Client: Which surface of the target does this nanobody cover? The target is a nucleotidyltransferase domain-containing protein from a Candidatus Pacearchaeota archaeon.

Its sequence is: MDKKKSIKIIKEFAKKLGKEYDIERIIFFGSRATGNYSRDSDIDLIIVSEDFKGMNRLQRGVNMYNYWPWIIPVDFICLTKNEFNQLKNKITIVQQAIKEGILFN

The starting nanobody is: QVQLVESGGGLVQVGGSLRLSCVVSGSSSPLLLMGWYRQAPGKRREMVADILLDGPTGYAGSVKGRFTISRDNAKKTSYLQMNNVKPEDTGVYYCRLLSGGLYWGQGTQVTVSS

The two are predicted to dock like this:
Amino acid sequence: MDKKKSIKIIKEFAKKLGKEYDIERIIFFGSRATGNYSRDSDIDLIIVSEDFKGMNRLQRGVNMYNYWPWIIPVDFICLTKNEFNQLKNKITIVQQAIKEGILFN
Amino acid sequence: QVQLVESGGGLVQVGGSLRLSCVVSGSSSPLLLMGWYRQAPGKRREMVADILLDGPTGYAGSVKGRFTISRDNAKKTSYLQMNNVKPEDTGVYYCRLLSGGLYWGQGTQVTVSS
Repeated sequence: MDKKKSIKIIKEFAKKLGKEYDIERIIFFGSRATGNYSRDSDIDLIIVSEDFKGMNRLQRGVNMYNYWPWIIPVDFICLTKNEFNQLKNKITIVQQAIKEGILFN
Repeated sequence: QVQLVESGGGLVQVGGSLRLSCVVSGSSSPLLLMGWYRQAPGKRREMVADILLDGPTGYAGSVKGRFTISRDNAKKTSYLQMNNVKPEDTGVYYCRLLSGGLYWGQGTQVTVSS
């Protein structure tokens, strides 16, 4: 599945998710976003929302699958605004995603 | 086929220590979010700890300061170091992976005895 089709799927996901969550940011990153992917590569997403406050990261990710009906493998990194800001300022996967990824507002 | 295999469970005395391991096989992707849950008899499975690929960790309040989650990315392995165990830590401990899907291990029993 190419990058263009991945972007269409992510836009539909974001629309569904936005009905339940106040989404500040979605970043599409990793090999499918850069174009250097294999057939088995995941769609990698960072999702930023203050609605994640009070919820552990595992549960945040589990809840995102309720909005992902596609058979395509997906990874969710779900962060509050504060967590996102802390991680983006360090040498992390989040910082790399900001440099290389595709932002969805 | 993604598989999660826990090991290291067993009998441990109150105040003692135990280290659990979870080895992930069958995944071609980096393991972005790994974690541990536990389930006592008659209770719901509850989150214990999680760890992101780059090391940031989270803990349930009941285990904070006593348990430490870590990972070895080269071995695709998560570890749960359980220190100063209490009777309420008794249960089946399950590895959890959120990477390309939602996966559980088969569980490993931890029994805290006095």

Consultant: It covers a helical patch where the target's Arg57 sits beside the largely nonpolar Leu58, Gly61, Val62 and Tyr65. It also reaches a strand running from Val74 to Ile77, an acidic spot at Asp42, and the surface around Leu87 and Ile93. Numbering is sequential along each chain, with no antibody scheme. All the structures and binding effects here are computed, not measured.

Client: What does Gly35Lys, in the binder's CDR1, do?

Consultant: It is predicted to weaken binding greatly. The glycine only grazes the target's Leu58, and with lysine there is no reliable placement of the nanobody. A long, charged side chain probably has no room beside that nonpolar residue. The starting sequence remains the working design, the one to beat.

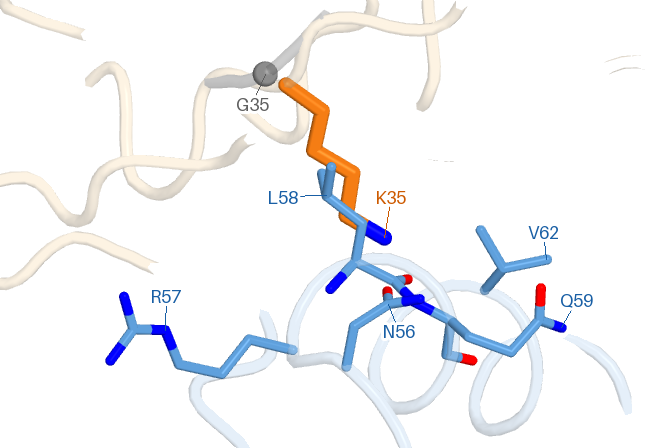
Gly35Lys laid onto the earlier pose near target Arg57, Leu58 and Val62, with the old side chain gray, the new one orange and target residues blue. These views use one predicted model apiece and draw its polar contacts as dashes; the text counts only contacts that most of the models share.

Client: And Gly100Asp, in CDR3?

Consultant: That mutant scores far below the working design. The backbone of Gly100 hydrogen bonds to the target's Val74 backbone and to its Asp75, while the mutant yields no trustworthy complex. A side chain may obstruct this close approach to the strand, and aspartate would also bring like charges together.

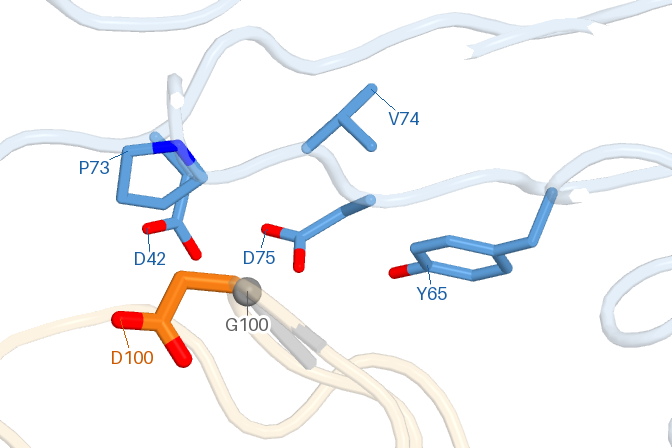
Gly100Asp laid onto the earlier pose, beside target Pro73, Val74 and Asp75.

Client: How does Leu102Phe fare, further along that loop?

Consultant: It comes out behind in the prediction, so leucine stays. Both side chains rest against the target's Val62 and Tyr65, so the contacts alone don't explain the drop. The rigid ring may fit that surface less comfortably than an aliphatic chain.

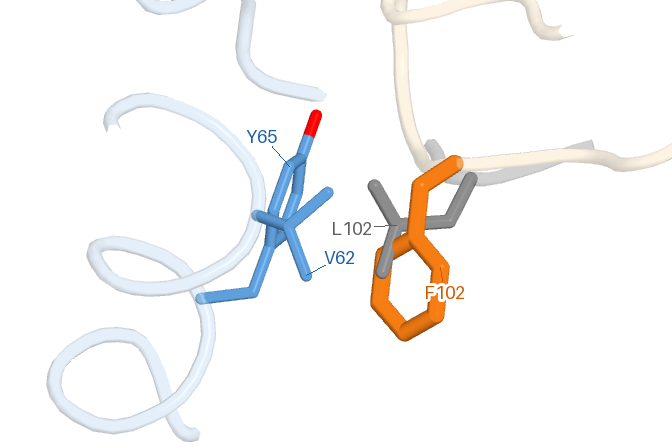
Leu102Phe with target Val62 and Tyr65.

Client: What about Pro56Gln, in CDR2?

Consultant: It is predicted to strengthen binding and joins the working design. Like proline, glutamine hydrogen bonds through its backbone to the target's Arg57 and lies against its Leu87. Nearby, binder Asp54 loses its packing against target Thr92. None of this accounts for the gain, though removing the proline ring might let the loop settle more easily.

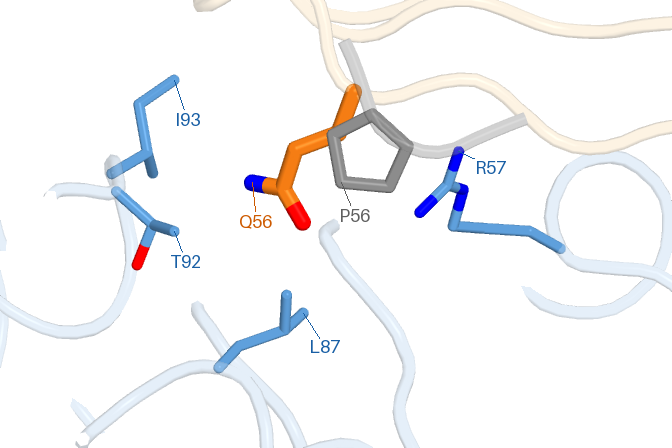
Pro56Gln among target Arg57, Leu87, Thr92 and Ile93.

Client: What happens with Leu32Asn, in CDR1?

Consultant: This mutant scores above the working design, so Asn32 is carried forward alongside Gln56. Leucine lies against the target's Asp75 and Ile77. Asparagine keeps the first contact, gives up the second and hydrogen bonds to the backbone of target Phe76. A small amide plausibly suits this spot because the strand offers a polar backbone group that leucine cannot satisfy.

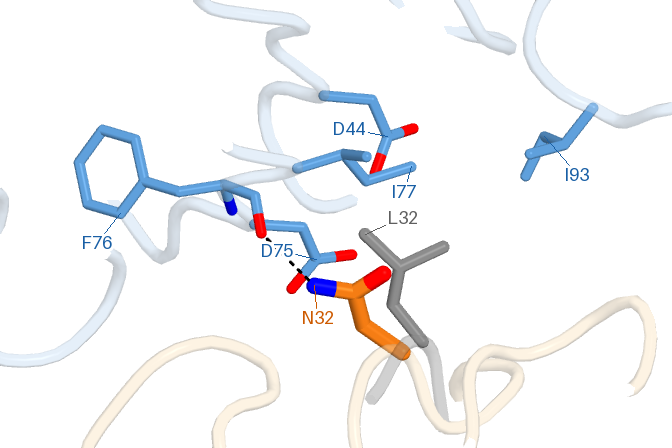
Leu32Asn beside target Asp75, Phe76 and Ile77.

Client: How does Gly100Ile compare?

Consultant: It falls far behind in the prediction. No dependable binding arrangement emerges to replace the one in which glycine bonds to target Val74 and Asp75. Since both an acidic and a nonpolar replacement do badly, the likelier problem is bulk, or a backbone shape that only glycine adopts easily.

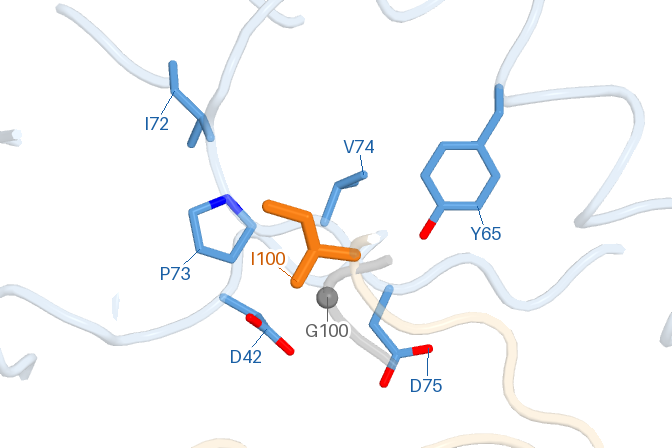
Gly100Ile with target Tyr65, Pro73, Val74 and Asp75.

Client: And Leu33Ser, in CDR1?

Consultant: The prediction is much weaker binding. Leucine nestles against the target's Arg57 and Leu58, whereas serine only brushes Leu58. Binder Asn32 trades its bond to target Phe76 for one to Asp75, and binder Asp50 and Leu52 lose packing against target Arg57 and Ile77, respectively. New contacts from binder Leu53 to Ile77 and Gln56 to Arg57 don't compensate. The nonpolar bulk of Leu33 seems to seat its neighbours too.

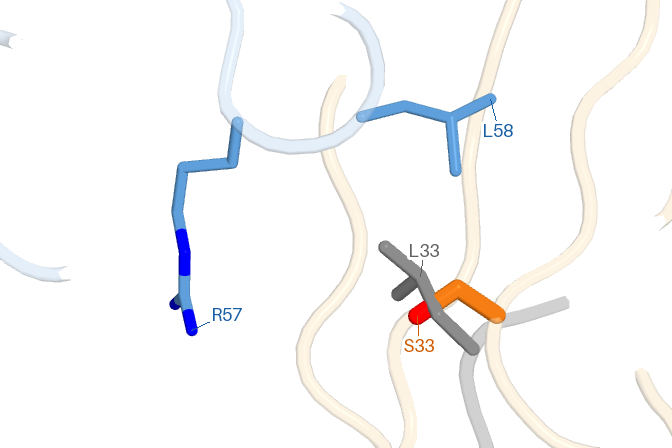
Leu33Ser facing target Arg57 and Leu58.

Client: What does Asp54Thr + Gly58Pro do to CDR2?

Consultant: The pair scores far below the working design. Asp54 rests on the target's Ile93 and hydrogen bonds to its backbone, while binder Gly58 lightly touches target Arg57. The mutant cannot be placed with confidence. Threonine might lose that bond or proline might distort the loop, but their effects can't be separated.

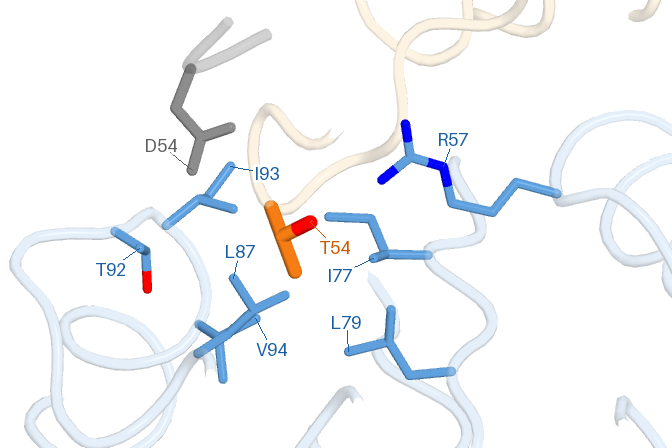
Asp54Thr laid onto the earlier pose, near target Leu87, Thr92, Ile93 and Val94.

Client: What about Leu98Ile, in CDR3?

Consultant: It is predicted to weaken binding sharply. Leucine fits against the target's Leu58, Gly61 and Val62, and isoleucine loses Val62. Binder Asn32 also exchanges its bond to target Phe76 for bonds to Asp44 and Asp75, and binder Ser29 gains one to target Asp42. Isoleucine is the same size but branches nearer the backbone, so shape appears to matter against this helix, and added hydrogen bonds need not mean a better design.

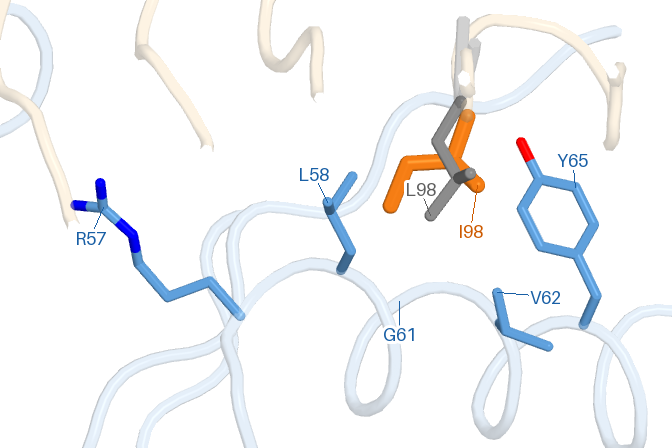
Leu98Ile against target Leu58, Gly61 and Val62.

Client: How does Asp50Asn, in CDR2, come out?

Consultant: Far behind in the prediction. Asp50 sits against the target's Arg57 and Leu58 and forms a salt bridge with the arginine. With asparagine, no convincing complex is found. Because the substitution keeps nearly the same shape while removing the charge, the salt bridge looks like an important anchor.

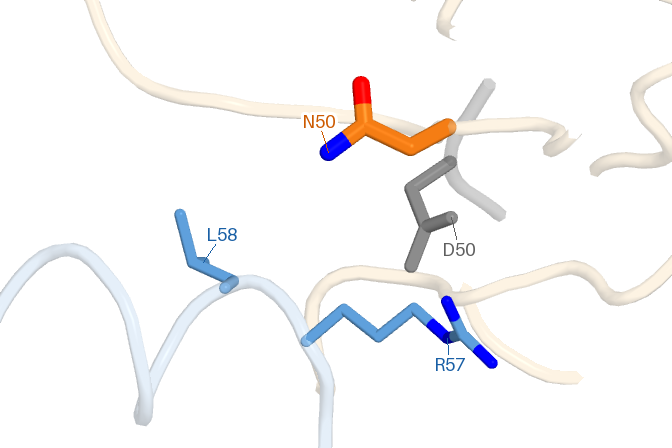
Asp50Asn next to target Arg57 and Leu58.

Client: And Leu98Ile + Leu102Ile together?

Consultant: This mutant scores far below the working design. Ile98 meets the target's Gly61, Val62 and Tyr65 but leaves Leu58, while Ile102 keeps leucine's partners, Val62 and Tyr65. The hydrogen bonds of binder Ser29 and Asn32 shift as they do with Leu98Ile alone. That substitution is already very costly by itself, so the result says little about Ile102.

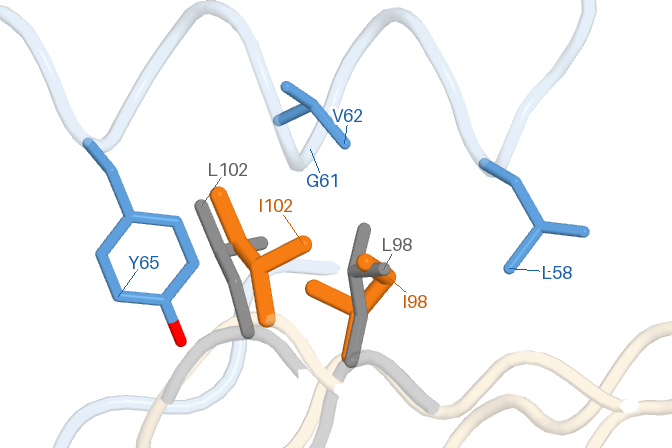
Leu98Ile + Leu102Ile with target Leu58, Gly61, Val62 and Tyr65.

Client: What does Gly101Ser do in CDR3?

Consultant: It leaves predicted binding about the same, and glycine stays. The backbone of Gly101 hydrogen bonds to the target's Tyr65, whereas serine only skims Tyr65 and Val74. That bond apparently contributes little, or its loss is offset.

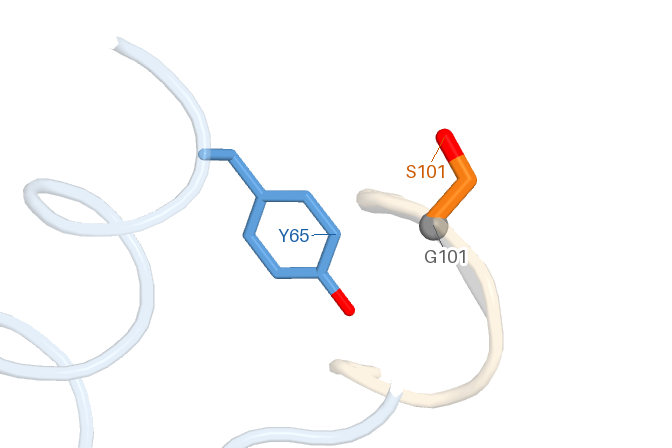
Gly101Ser beside target Tyr65.

Client: What about Asp50Glu + Asp54Asn?

Consultant: Together they are predicted to weaken binding greatly. The original aspartates hold the target's Arg57 and the backbone of its Ile93, and the mutant has no reliable position on the target. Glutamate keeps the charge but may be too long for the salt bridge, while asparagine removes a charge at the other site. Either or both could be responsible.

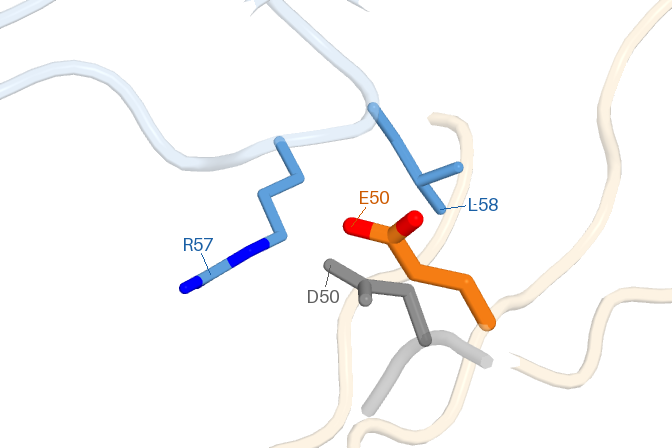
Asp50Glu with target Arg57 and Leu58.

Client: And Asp50Asn + Gly101Pro?

Consultant: That mutant comes out far behind, with no credible predicted complex. Asparagine removes the charge that pairs with target Arg57, and proline constrains the backbone that bonds to target Tyr65. Asp50Asn alone is enough for a large loss, so proline's own effect is unknown.

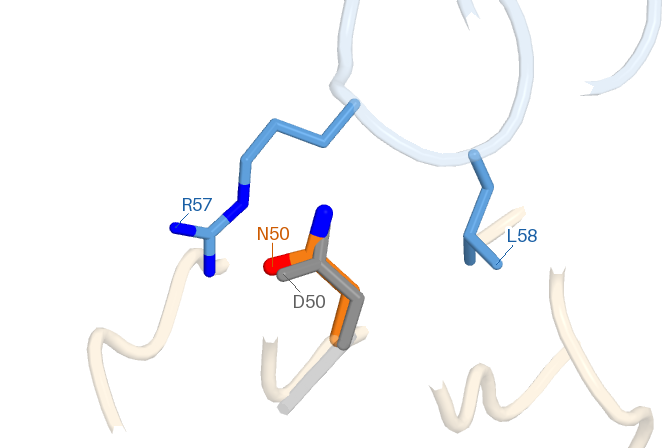
Asp50Asn laid onto the earlier pose, by target Arg57 and Leu58.

Client: How does Gly101Arg fare?

Consultant: It scores about level with the working design and isn't adopted. The hydrogen bond to the target's Tyr65 gives way to one with the backbone of its Ile71. Both serine and arginine are tolerated, which suggests that this position has room that neighbouring Gly100 lacks.

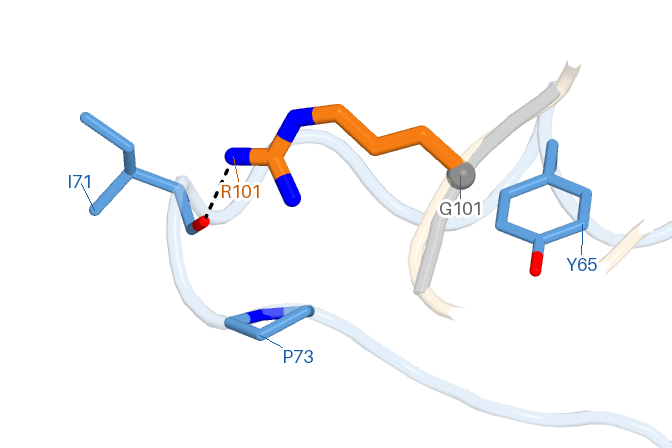
Gly101Arg near target Tyr65, Ile71 and Pro73.

Client: What happens with Ser29Thr, in CDR1?

Consultant: Predicted binding is essentially unchanged, so serine remains. In the working design it makes only glancing contact with the target's Asp40 and Asp42. Threonine does likewise and also brushes Ser41 in that target loop. An extra methyl group probably matters little at such a loose edge.

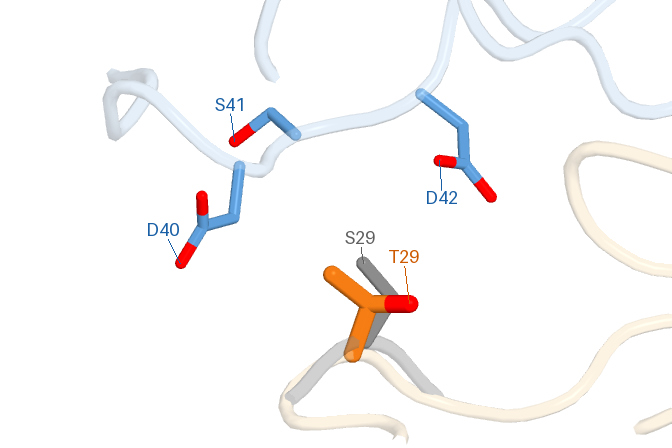
Ser29Thr alongside target Asp40, Ser41 and Asp42.

Client: What about Leu53Phe + Gly100Ile, in CDR2 and CDR3?

Consultant: The pair is predicted to weaken binding severely. Leu53 just reaches the target's Ile93, and Gly100 bonds to its Val74 and Asp75, but the mutant's placement is too uncertain to read new contacts. Gly100Ile causes a large loss alone, so phenylalanine can't be judged beyond its failure to rescue that loss.

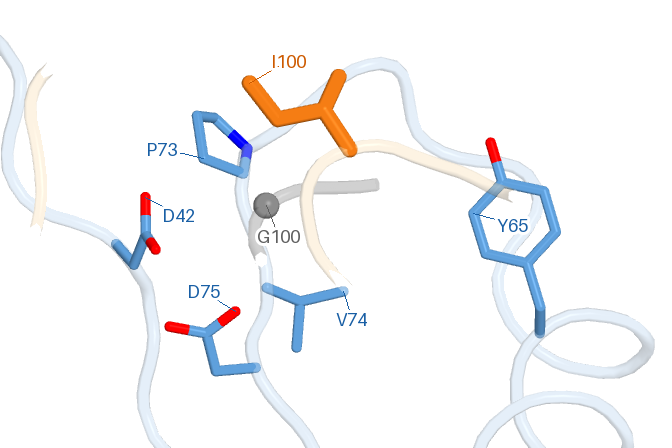
Gly100Ile near target Asp42, Val74 and Asp75.

Client: How does Leu102Phe do now that the binder carries Asn32 and Gln56?

Consultant: It scores far below this working design. Phenylalanine again shares leucine's partners, target Val62 and Tyr65, and binder Ser29 gains a hydrogen bond to target Asp42. Those contacts don't explain the loss, but a drop in both backgrounds supports the idea that the ring fits poorly.

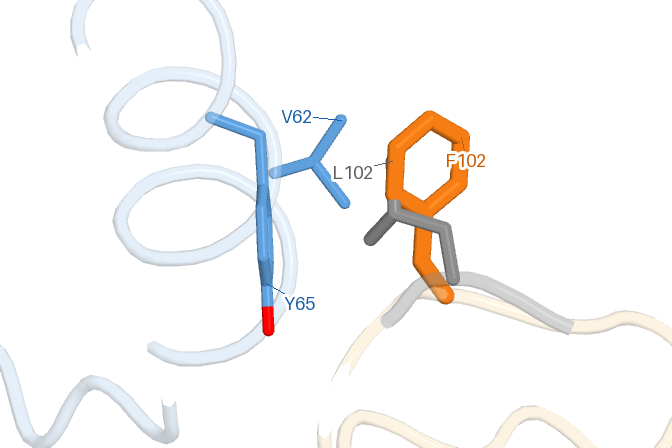
Leu102Phe against target Val62 and Tyr65.

Client: And Leu53Arg + Leu102Ile?

Consultant: This mutant comes out ahead in the prediction and becomes the working design. Where Leu53 hardly meets the target's Ile93, arginine lies against it and forms a salt bridge with target Asp44. Ile102 keeps the contacts with target Val62 and Tyr65. Arginine's long stem and charged tip plausibly suit a nonpolar residue beside an acid, but neither substitution appears alone, so the gain belongs to the pair.

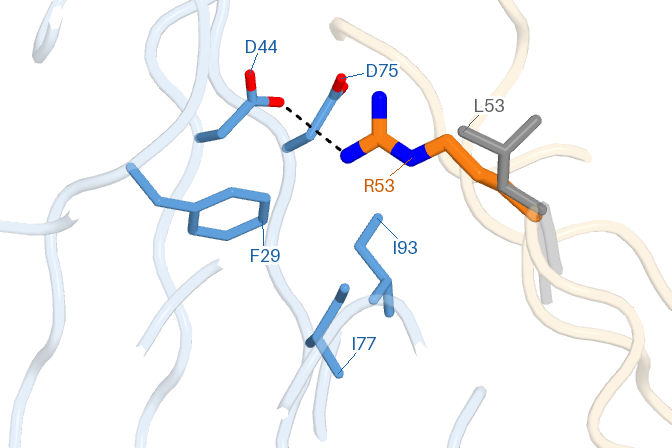
Leu53Arg among target Phe29, Asp44, Asp75, Ile77 and Ile93.

Client: Which design is best overall?

Consultant: The one carrying Leu32Asn + Leu53Arg + Pro56Gln + Leu102Ile. It scores far above the starting nanobody, and its interface is predicted with confidence.

Its sequence is: QVQLVESGGGLVQVGGSLRLSCVVSGSSSPLNLMGWYRQAPGKRREMVADILRDGQTGYAGSVKGRFTISRDNAKKTSYLQMNNVKPEDTGVYYCRLLSGGIYWGQGTQVTVSS

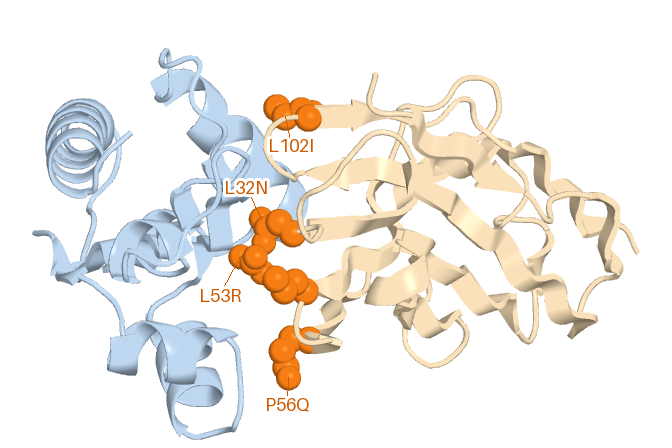
The whole final complex, with the target pale blue, the binder pale orange and the side chains that differ from the start as orange spheres.

Client: So what does this target want from a binder?

Consultant: At the helical patch, the predictions favor a precisely shaped nonpolar surface with an acid beside it. Binder Leu33 and Leu98 cover the target's Leu58 and its neighbours, and binder Asp50 pairs with target Arg57. Binder position 102 does best with an aliphatic side chain, leucine or isoleucine, against target Val62 and Tyr65.

Along the target's strand, they favor hydrogen bonds to the backbone, with glycine at binder position 100 and asparagine at 32. In CDR2 they favor glutamine over proline at 56 and, at least together with Ile102, an arginine at 53 that reaches target Asp44. Binder Asp54 is reasonable to keep for its bond to target Ile93, though its contribution is never isolated. Binder position 29 accepts threonine, and 101 accepts serine or arginine, without gain.

The predictions argue against adding bulk at the binder's Gly35 or Gly100, neutralizing Asp50, making Leu33 small and polar, moving the branch point of Leu98, or putting phenylalanine at 102.